# Nanobody variants against a gammaproteobacterial peptidylprolyl isomerase

The target is a peptidylprolyl isomerase from Gammaproteobacteria.

Target sequence: MKSCDLPVIDNSTIEICQDKVVRLGFRVTDQQNGHLLQYGDDLVYLHGGYGGAFPKIEQAIQGCRVGDQISVSLSPEEGYGQHNPELVIELPGEAFSGELPHTGEAVDGQLPDGSSMTFTVSEVSGESIRMDGNHPFAGKYLAFDFEVLEVRSSTSAERSAGYAFDGMLNC

Starting nanobody (VHH), numbered sequentially rather than by an antibody scheme: EVQLVESGGGLVQPGRSLTLSCAASGFISSIYRVGWYRQAPGKQRELVAAIHGDRIYYADSVKGRFTISRDNAKNSIYLQMNSLRPEDTALYYCAAVKFPMSNEKYWGQGTQVTVSS

Computed backbone of the complex, before any changes:
Amino acid sequence: MKSCDLPVIDNSTIEICQDKVVRLGFRVTDQQNGHLLQYGDDLVYLHGGYGGAFPKIEQAIQGCRVGDQISVSLSPEEGYGQHNPELVIELPGEAFSGELPHTGEAVDGQLPDGSSMTFTVSEVSGESIRMDGNHPFAGKYLAFDFEVLEVRSSTSAERSAGYAFDGMLNC
Amino acid sequence: EVQLVESGGGLVQPGRSLTLSCAASGFISSIYRVGWYRQAPGKQRELVAAIHGDRIYYADSVKGRFTISRDNAKNSIYLQMNSLRPEDTALYYCAAVKFPMSNEKYWGQGTQVTVSS
Repeated sequence: MKSCDLPVIDNSTIEICQDKVVRLGFRVTDQQNGHLLQYGDDLVYLHGGYGGAFPKIEQAIQGCRVGDQISVSLSPEEGYGQHNPELVIELPGEAFSGELPHTGEAVDGQLPDGSSMTFTVSEVSGESIRMDGNHPFAGKYLAFDFEVLEVRSSTSAERSAGYAFDGMLNC
Repeated sequence: EVQLVESGGGLVQPGRSLTLSCAASGFISSIYRVGWYRQAPGKQRELVAAIHGDRIYYADSVKGRFTISRDNAKNSIYLQMNSLRPEDTALYYCAAVKFPMSNEKYWGQGTQVTVSS
């Protein structure tokens, strides 16, 4: 029987298992070029297949305790998904009333259905501006490095909702 | 940037119904997690209802009376509120998270619901 099937009372031995709330320190690296994409210490999720972390990450972290370090590699399919070309639009330079935007710049625009979206300029050619509404990590192979910072029991409300209440008032 | 705009609030008598709407601009794919929250004067904001994957959550105080739903084609989230009570009086917010591995990131400005005779 796994220790997670029984109540865990001793905080020094609390393992990450079903229905625990976990806070992670993390670094995310692009595997293809080695660039650090993101880091922080505020990733909080409800463990146990609720979808708060990608499944491969949950599998790697199962059974860990505060202070443990875990490395996980994700393909696009295991993480943020493949790049979706429907979120890419190309506009002629004439659509911009002033200076052309630079690669990496955020530009507000509209999709064909009229909805507003913030795009990142992904490419500037002499005749067109390519704008990309995908998550910055879509299509990337990612290396995650985690440290377990906190583990606590979830509340009944969190379990019913299926996610950890962050630092907001429902924790 | 994603923007959320709530509407449908108002003054109603106890026992009546309201439908709140939340229009989510800037989302083209499925929203990962959506929720309705409320804050009464002098009280902390509380989660009222949420959709997270295949799960639907309701706070005990509203279960059986409120229904949350999502229309991905219209990028809209709804809260059907039936059998309203004076204690449902609050500023109602919608909130959304587009991806796993993050907390609530996008909030609306709120729409007021007042239930009184």

Every structure here is predicted and every effect is computed from the modelled interface, with nothing measured.

## 1. I28L/R55Y/Y57F

In the binder's CDR2, R55 rests against target Y50, and Y57 lies on the target helix bearing A157, S160 and A161. I28, in CDR1, has no consistent partner.

The combination is predicted to weaken binding, so the starting design remains the baseline. The variant cannot be placed reliably on the target. The arginine's charge or the tyrosine's hydroxyl may matter, but the changes cannot be judged separately.

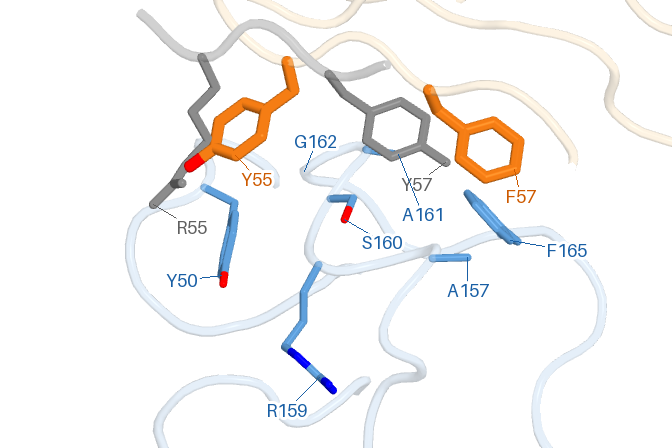
R55Y/Y57F near target Y50, A157, S160 and A161, with old side chains in gray, new ones in orange and target residues in blue. The close-ups each come from a single predicted structure, whose polar contacts are dashed; the text follows the consensus of the predictions, so the two can differ.

## 2. G26Y/S102T

G26 in CDR1 forms a backbone-to-backbone hydrogen bond with target S116, while S102 in CDR3 only grazes target L43.

This pair is computed to be favorable and becomes the baseline. Y26 trades the hydrogen bond for contact with target M117, and T102 remains marginal. Elsewhere, binder M101 reaches target F144, and binder K105 forms a salt bridge with target D166. An aromatic ring suits a methionine neighbor, but the gain could equally reflect a better seated CDR3.

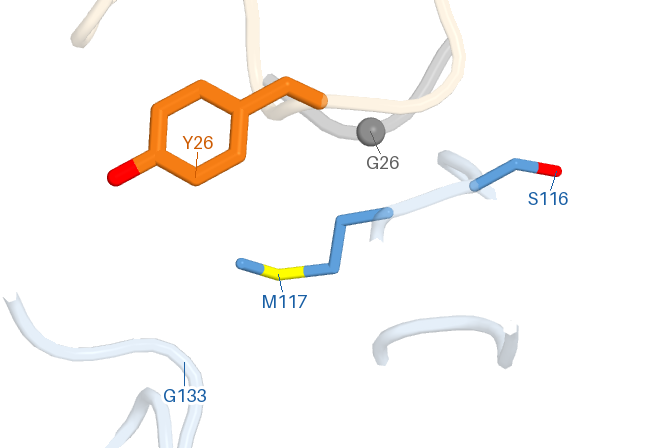
G26Y beside target S116, M117 and G133.

## 3. Y26I/Y57D

Both changes replace a tyrosine: Y26 sits against target M117, and Y57 against target S160 and A161.

The result is predicted to be strongly deleterious, and the baseline is kept. No dependable complex emerges. A plausible cause is that a short, charged aspartate cannot cover the small helix residues as a broad ring does, although Y26I may contribute.

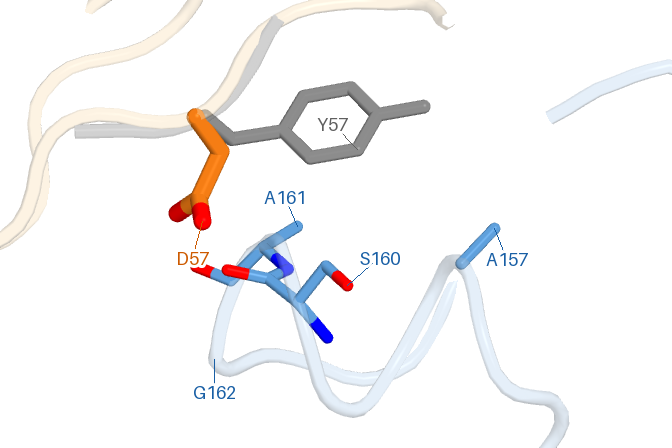
Y57D, overlaid on the baseline's pose, with target A157, S160, A161 and G162.

## 4. G53R

G53 in CDR2 makes no lasting contact with the target.

Arginine here is predicted to be neutral and is not carried forward. It lies against target Y50 and G51 and hydrogen bonds to the Y50 backbone, while binder E1 loses contact with target T118. That loss, or the cost of ordering a flexible side chain, may cancel the new interactions.

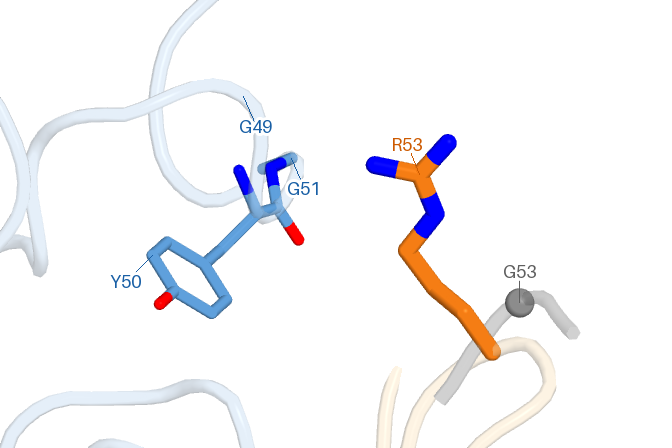
G53R next to target G49, Y50 and G51.

## 5. Y26N/F27L/R55K

Y26 contacts target M117, its neighbor F27 brushes target L111, D113, S115 and S116, and R55 leans on target Y50.

The variant is computed to be unfavorable, leaving the baseline in place. K55 still reaches target Y50, but neither N26 nor L27 holds a contact. Removing both rings may loosen this end of CDR1, and lysine may be an imperfect substitute for arginine's flat guanidinium group.

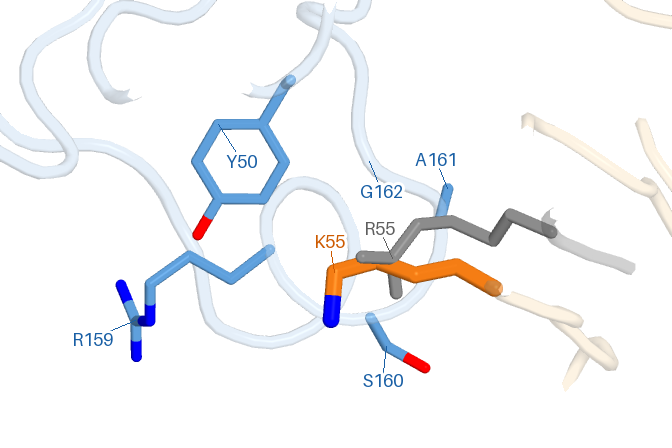
R55K with target Y50 and R159 through G162.

## 6. Y32F/F99R/K105D

Y32 in CDR1 rests on target G51 and hydrogen bonds to the backbone of G51 and G52. In CDR3, F99 contacts target H135 and K105 pairs with target D166.

Together the changes are predicted to be tolerated, with no clear gain, and none is kept. F32 retains the G51 contact without the hydrogen bonds, R99 lies against target Y80 and H135, and D105 has no partner. The hydroxyl and salt bridge appear dispensable, unless R99 is compensating for them.

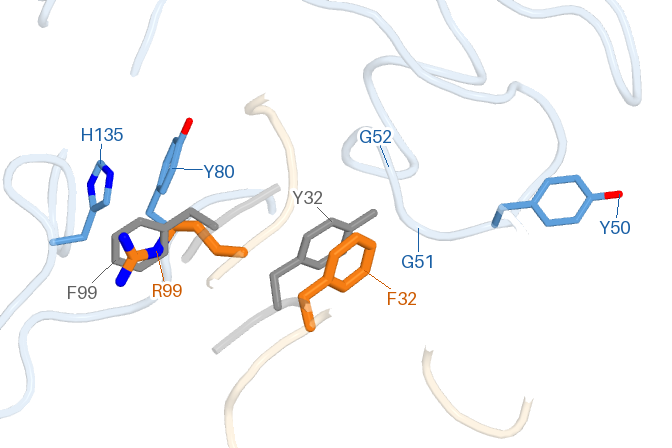
Y32F/F99R with target G51, G52, Y80 and H135.

## 7. Y26F/Y32E/N103G

Y26 meets target M117, Y32 engages target G51 and G52, and N103 in CDR3 hydrogen bonds to the backbone of target D42.

This set is predicted to be damaging and is dropped. F26 and E32 only skim their partners, and G103 has none. Binder M101 also loses target F144 and its backbone bond to target G52, although new contacts appear at binder F27, P100 and T102.

Since phenylalanine at 32 is tolerated in variant 6, the ring may be what counts against these glycines. Glycine at 103 could also make CDR3 too flexible.

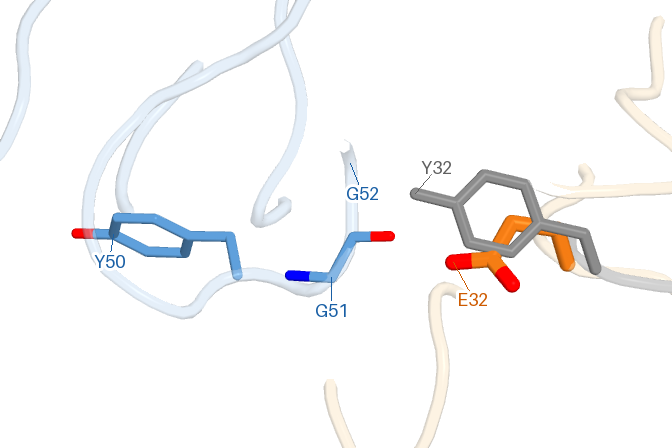
Y32E beside target Y50, G51 and G52.

## 8. Y57V

Y57, which covers target S160 and A161, now changes alone.

Valine is predicted to weaken binding greatly, so tyrosine stays. The model finds no convincing bound arrangement. This isolates position 57 as important, probably because a short, branched side chain cannot span the helix surface as the ring does.

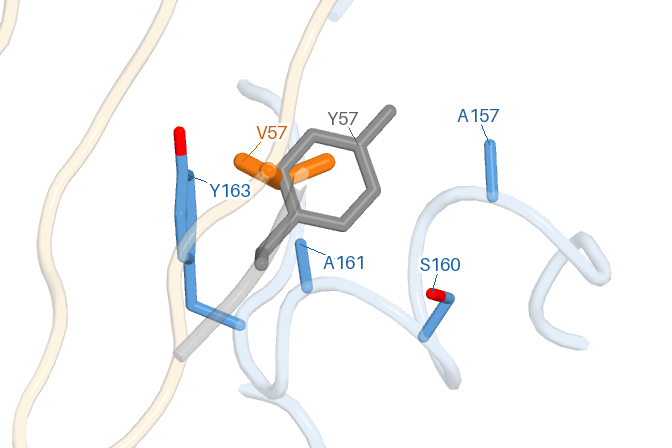
Y57V near target A157, S160, A161 and Y163.

## 9. H52F/P100S

H52 in CDR2 hydrogen bonds to the backbone of target Y50 and G162, and nestles against both and Y163. P100 in CDR3 contacts target F54.

The pair is computed to be highly unfavorable, and the baseline stands. There is no trustworthy pose to inspect. Phenylalanine cannot reproduce histidine's hydrogen bonds, and serine gives up proline's rigidity, so either could be responsible.

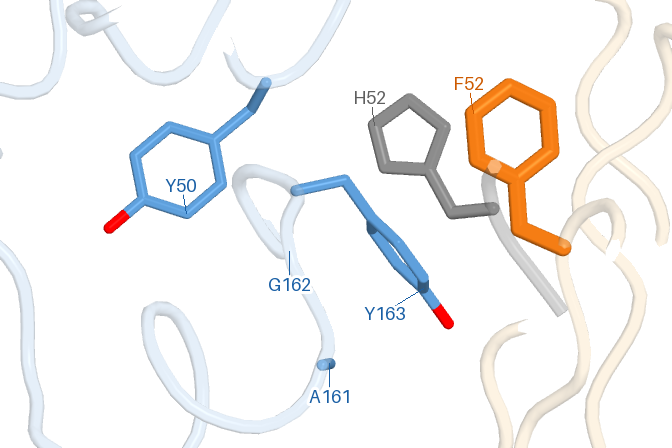
H52F among target Y50, A161, G162 and Y163.

## 10. R55S/M101L

R55 contacts target Y50. M101 in CDR3 reaches into a hydrophobic pocket formed by target L43, A53, F54, I57, F144 and F146, and its backbone bonds to that of target G52.

These changes are predicted to be severely damaging and are discarded. The binder's placement becomes uncertain. Leucine is hydrophobic too, but its branched shape may fit the pocket less well than slender methionine. Serine at 55 may also be too short to reach target Y50.

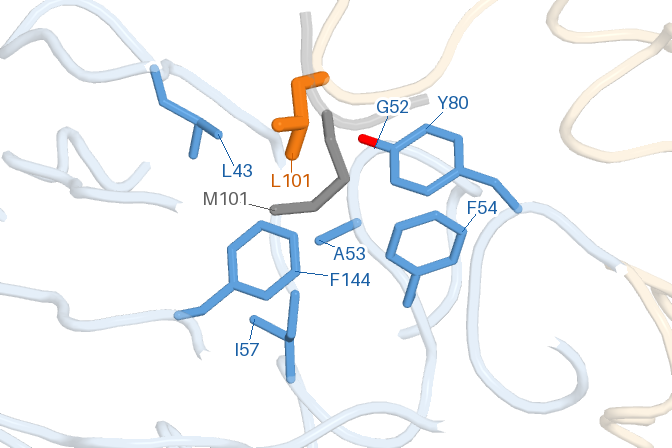
M101L with target L43, A53, F54, I57 and F144.

## 11. Y26G/M101L

The same change at the pocket residue M101 now accompanies removal of the Y26 ring from beside target M117.

A strongly deleterious effect is predicted, again without a reliable pose, and the baseline is unchanged. M101L is common to this variant and the previous one, making it the leading suspect, though neither tests it alone.

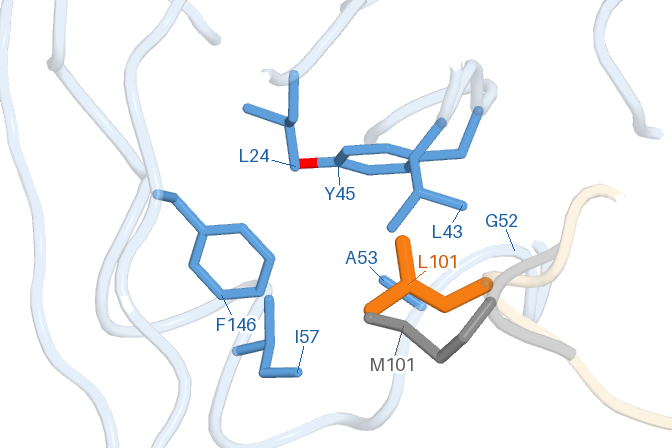
M101L with target L24, L43, Y45, I57 and F146.

## 12. F99E

F99 in CDR3 lies against target H135.

Glutamate is predicted to be beneficial and joins the baseline. E99 hydrogen bonds to H135, which suggests that this histidine is better served by a polar acceptor than by a nonpolar ring. The gain comes even though binder E1 and Y26 slip away from target T118 and M117, respectively.

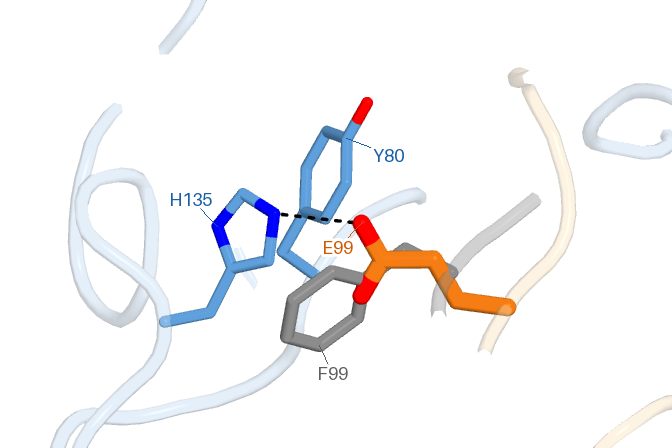
F99E beside target Y80 and H135.

## 13. F27K/R33Y/P100R

In the current baseline, F27 contacts target S115, R33 in CDR1 rests on target Y163, and P100 meets target F54.

The trio is predicted to strengthen binding, and all of it is carried forward. K27 forms a salt bridge with target D113, Y33 keeps the Y163 contact, and R100 extends along target G51, G52 and F54. Binder Y32 also gains target Y163, while binder R55 loses a contact with target G162.

Charge pairing, aromatic contact and wider coverage of the glycine-rich loop are all plausible contributors, but none is isolated.

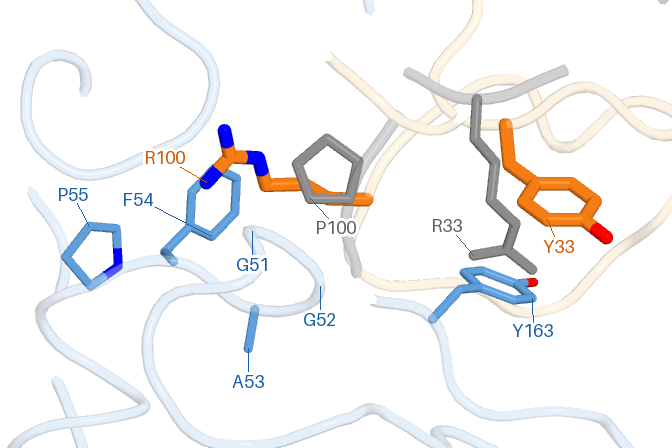
R33Y/P100R with target G51 through P55 and Y163.

## 14. Y26G/H52M

Y26 now only grazes target S116. H52 sits against target G162 and hydrogen bonds to the backbone of A161 and G162.

The variant is computed to be markedly unfavorable and is not adopted. G26 has no steady partner, and M52 touches G162 without hydrogen bonding, although binder M101 gains target F146. Because Y26 is already peripheral, losing histidine's polar bonds is the likelier explanation.

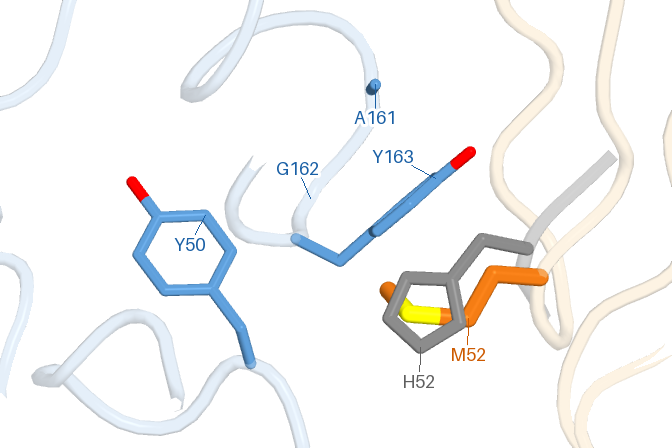
H52M near target Y50, A161, G162 and Y163.

## 15. Y26N/N103S

Y26 makes only its light contact with target S116, while N103 lies against target V44 and bonds to its backbone.

The effect is predicted to be neutral, so the baseline stays. N26 brushes target T118, S103 bonds to the backbone of target D42 and V44, and binder M101 loses target L43. A small polar residue seems sufficient at 103, and the ring at 26 looks unnecessary in this background.

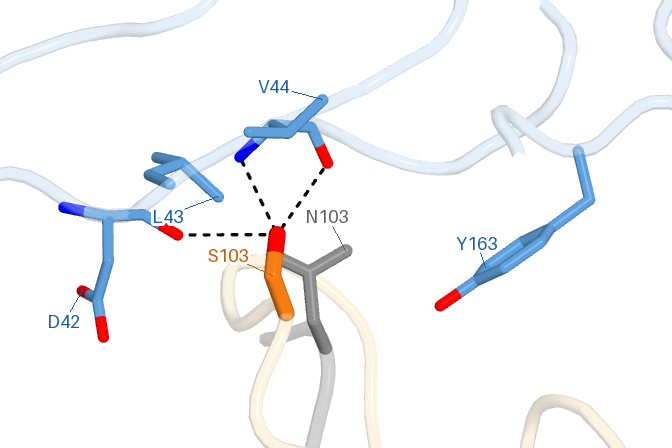
N103S alongside target D42, L43 and V44.

## 16. H52M/M101V/K105F

H52 bonds to the target backbone at A161 and G162, M101 fills the hydrophobic pocket, and K105 now only skims target Y163 and D166.

This combination is predicted to weaken binding sharply and is set aside. No well-defined complex is obtained. Methionine at 52 lacks histidine's polar groups and valine is probably too short for the pocket, while the part played by K105F is unknown.

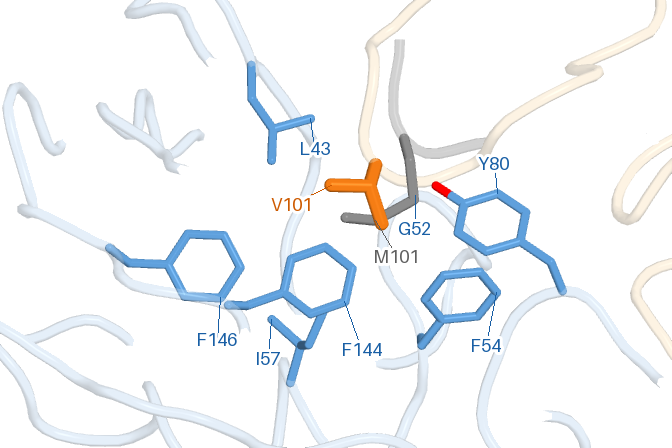
M101V with target L43, F54, I57, F144 and F146.

## 17. R100P/M101L

R100 runs along target G51, G52 and F54, and M101 contacts target L43, A53, F54, I57 and F144.

The pair is predicted to be highly damaging, and the baseline holds. P100 touches only target G52. L101 keeps the backbone bond to G52 and most of the pocket, but no longer reaches target I57.

Proline at 100 is compatible with earlier baselines, whereas every variant containing L101 fares badly. That points toward poorer pocket filling, perhaps compounded by reduced loop coverage.

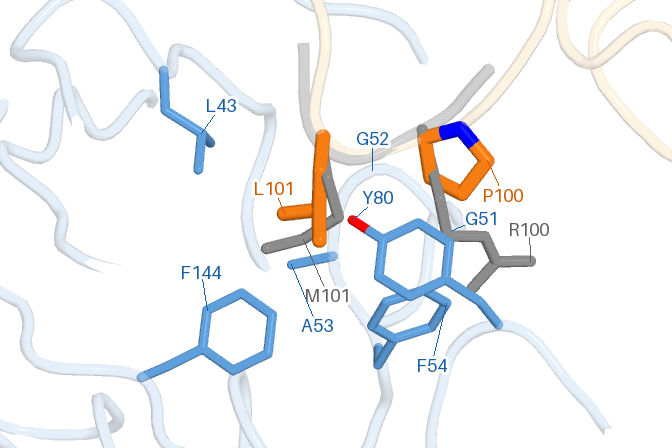
R100P/M101L with target L43, G51 through F54 and F144.

## 18. Y33N/H52Y/R100Y

Y33 contacts target Y163, H52 bonds to the backbone of target A161 and G162, and R100 covers target G51, G52 and F54.

The set is computed to be very unfavorable and is not kept. Without a credible pose, contacts cannot explain the result. Tyrosine may be too bulky at 52, asparagine offers Y163 less surface, and a rigid ring at 100 may follow the loop poorly.

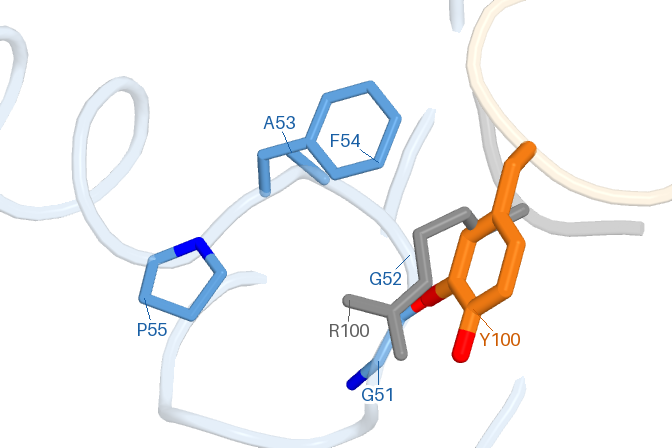
R100Y beside target G51 through P55.

## What the predictions favor for this target

The best design is variant 13, which carries G26Y/F27K/R33Y/F99E/P100R/S102T. It is predicted to bind far better than the start, and its interface is modelled with confidence.

Final sequence: EVQLVESGGGLVQPGRSLTLSCAASYKISSIYYVGWYRQAPGKQRELVAAIHGDRIYYADSVKGRFTISRDNAKNSIYLQMNSLRPEDTALYYCAAVKERMTNEKYWGQGTQVTVSS

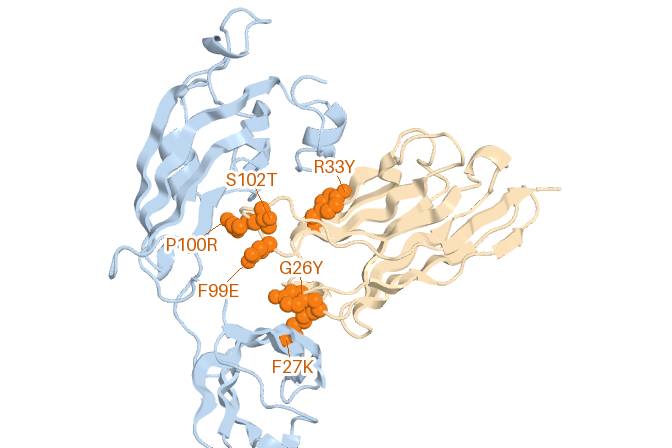
The final complex, with the target in pale blue, the binder in pale orange and side chains that differ from the start as orange spheres.

In CDR3, the predictions favor a long, unbranched hydrophobic residue, M101, in the pocket lined by target L43, A53, F54, I57 and F144. Around it, they favor a hydrogen bond acceptor at 99 for target H135, and are consistent with arginine at 100 along the glycine-rich loop and asparagine or serine at 103 for the target backbone near V44.

In CDR2, they favor H52 bonding to the backbone of target A161 and G162, and the broad Y57 ring on the adjoining helix, with R55 against target Y50. In CDR1, the best design places aromatics at 32 and 33 against target G51 and Y163, and a positive charge at 27 opposite target D113. Of these preferences, only those at 57 and 99 rest on single changes.

The predictions argue against short side chains at 57 and, from combined changes, against branched residues at 101, replacing H52, and glutamate at 32. Binder positions 53 and 105 appear more permissive, as does 26 in the final background.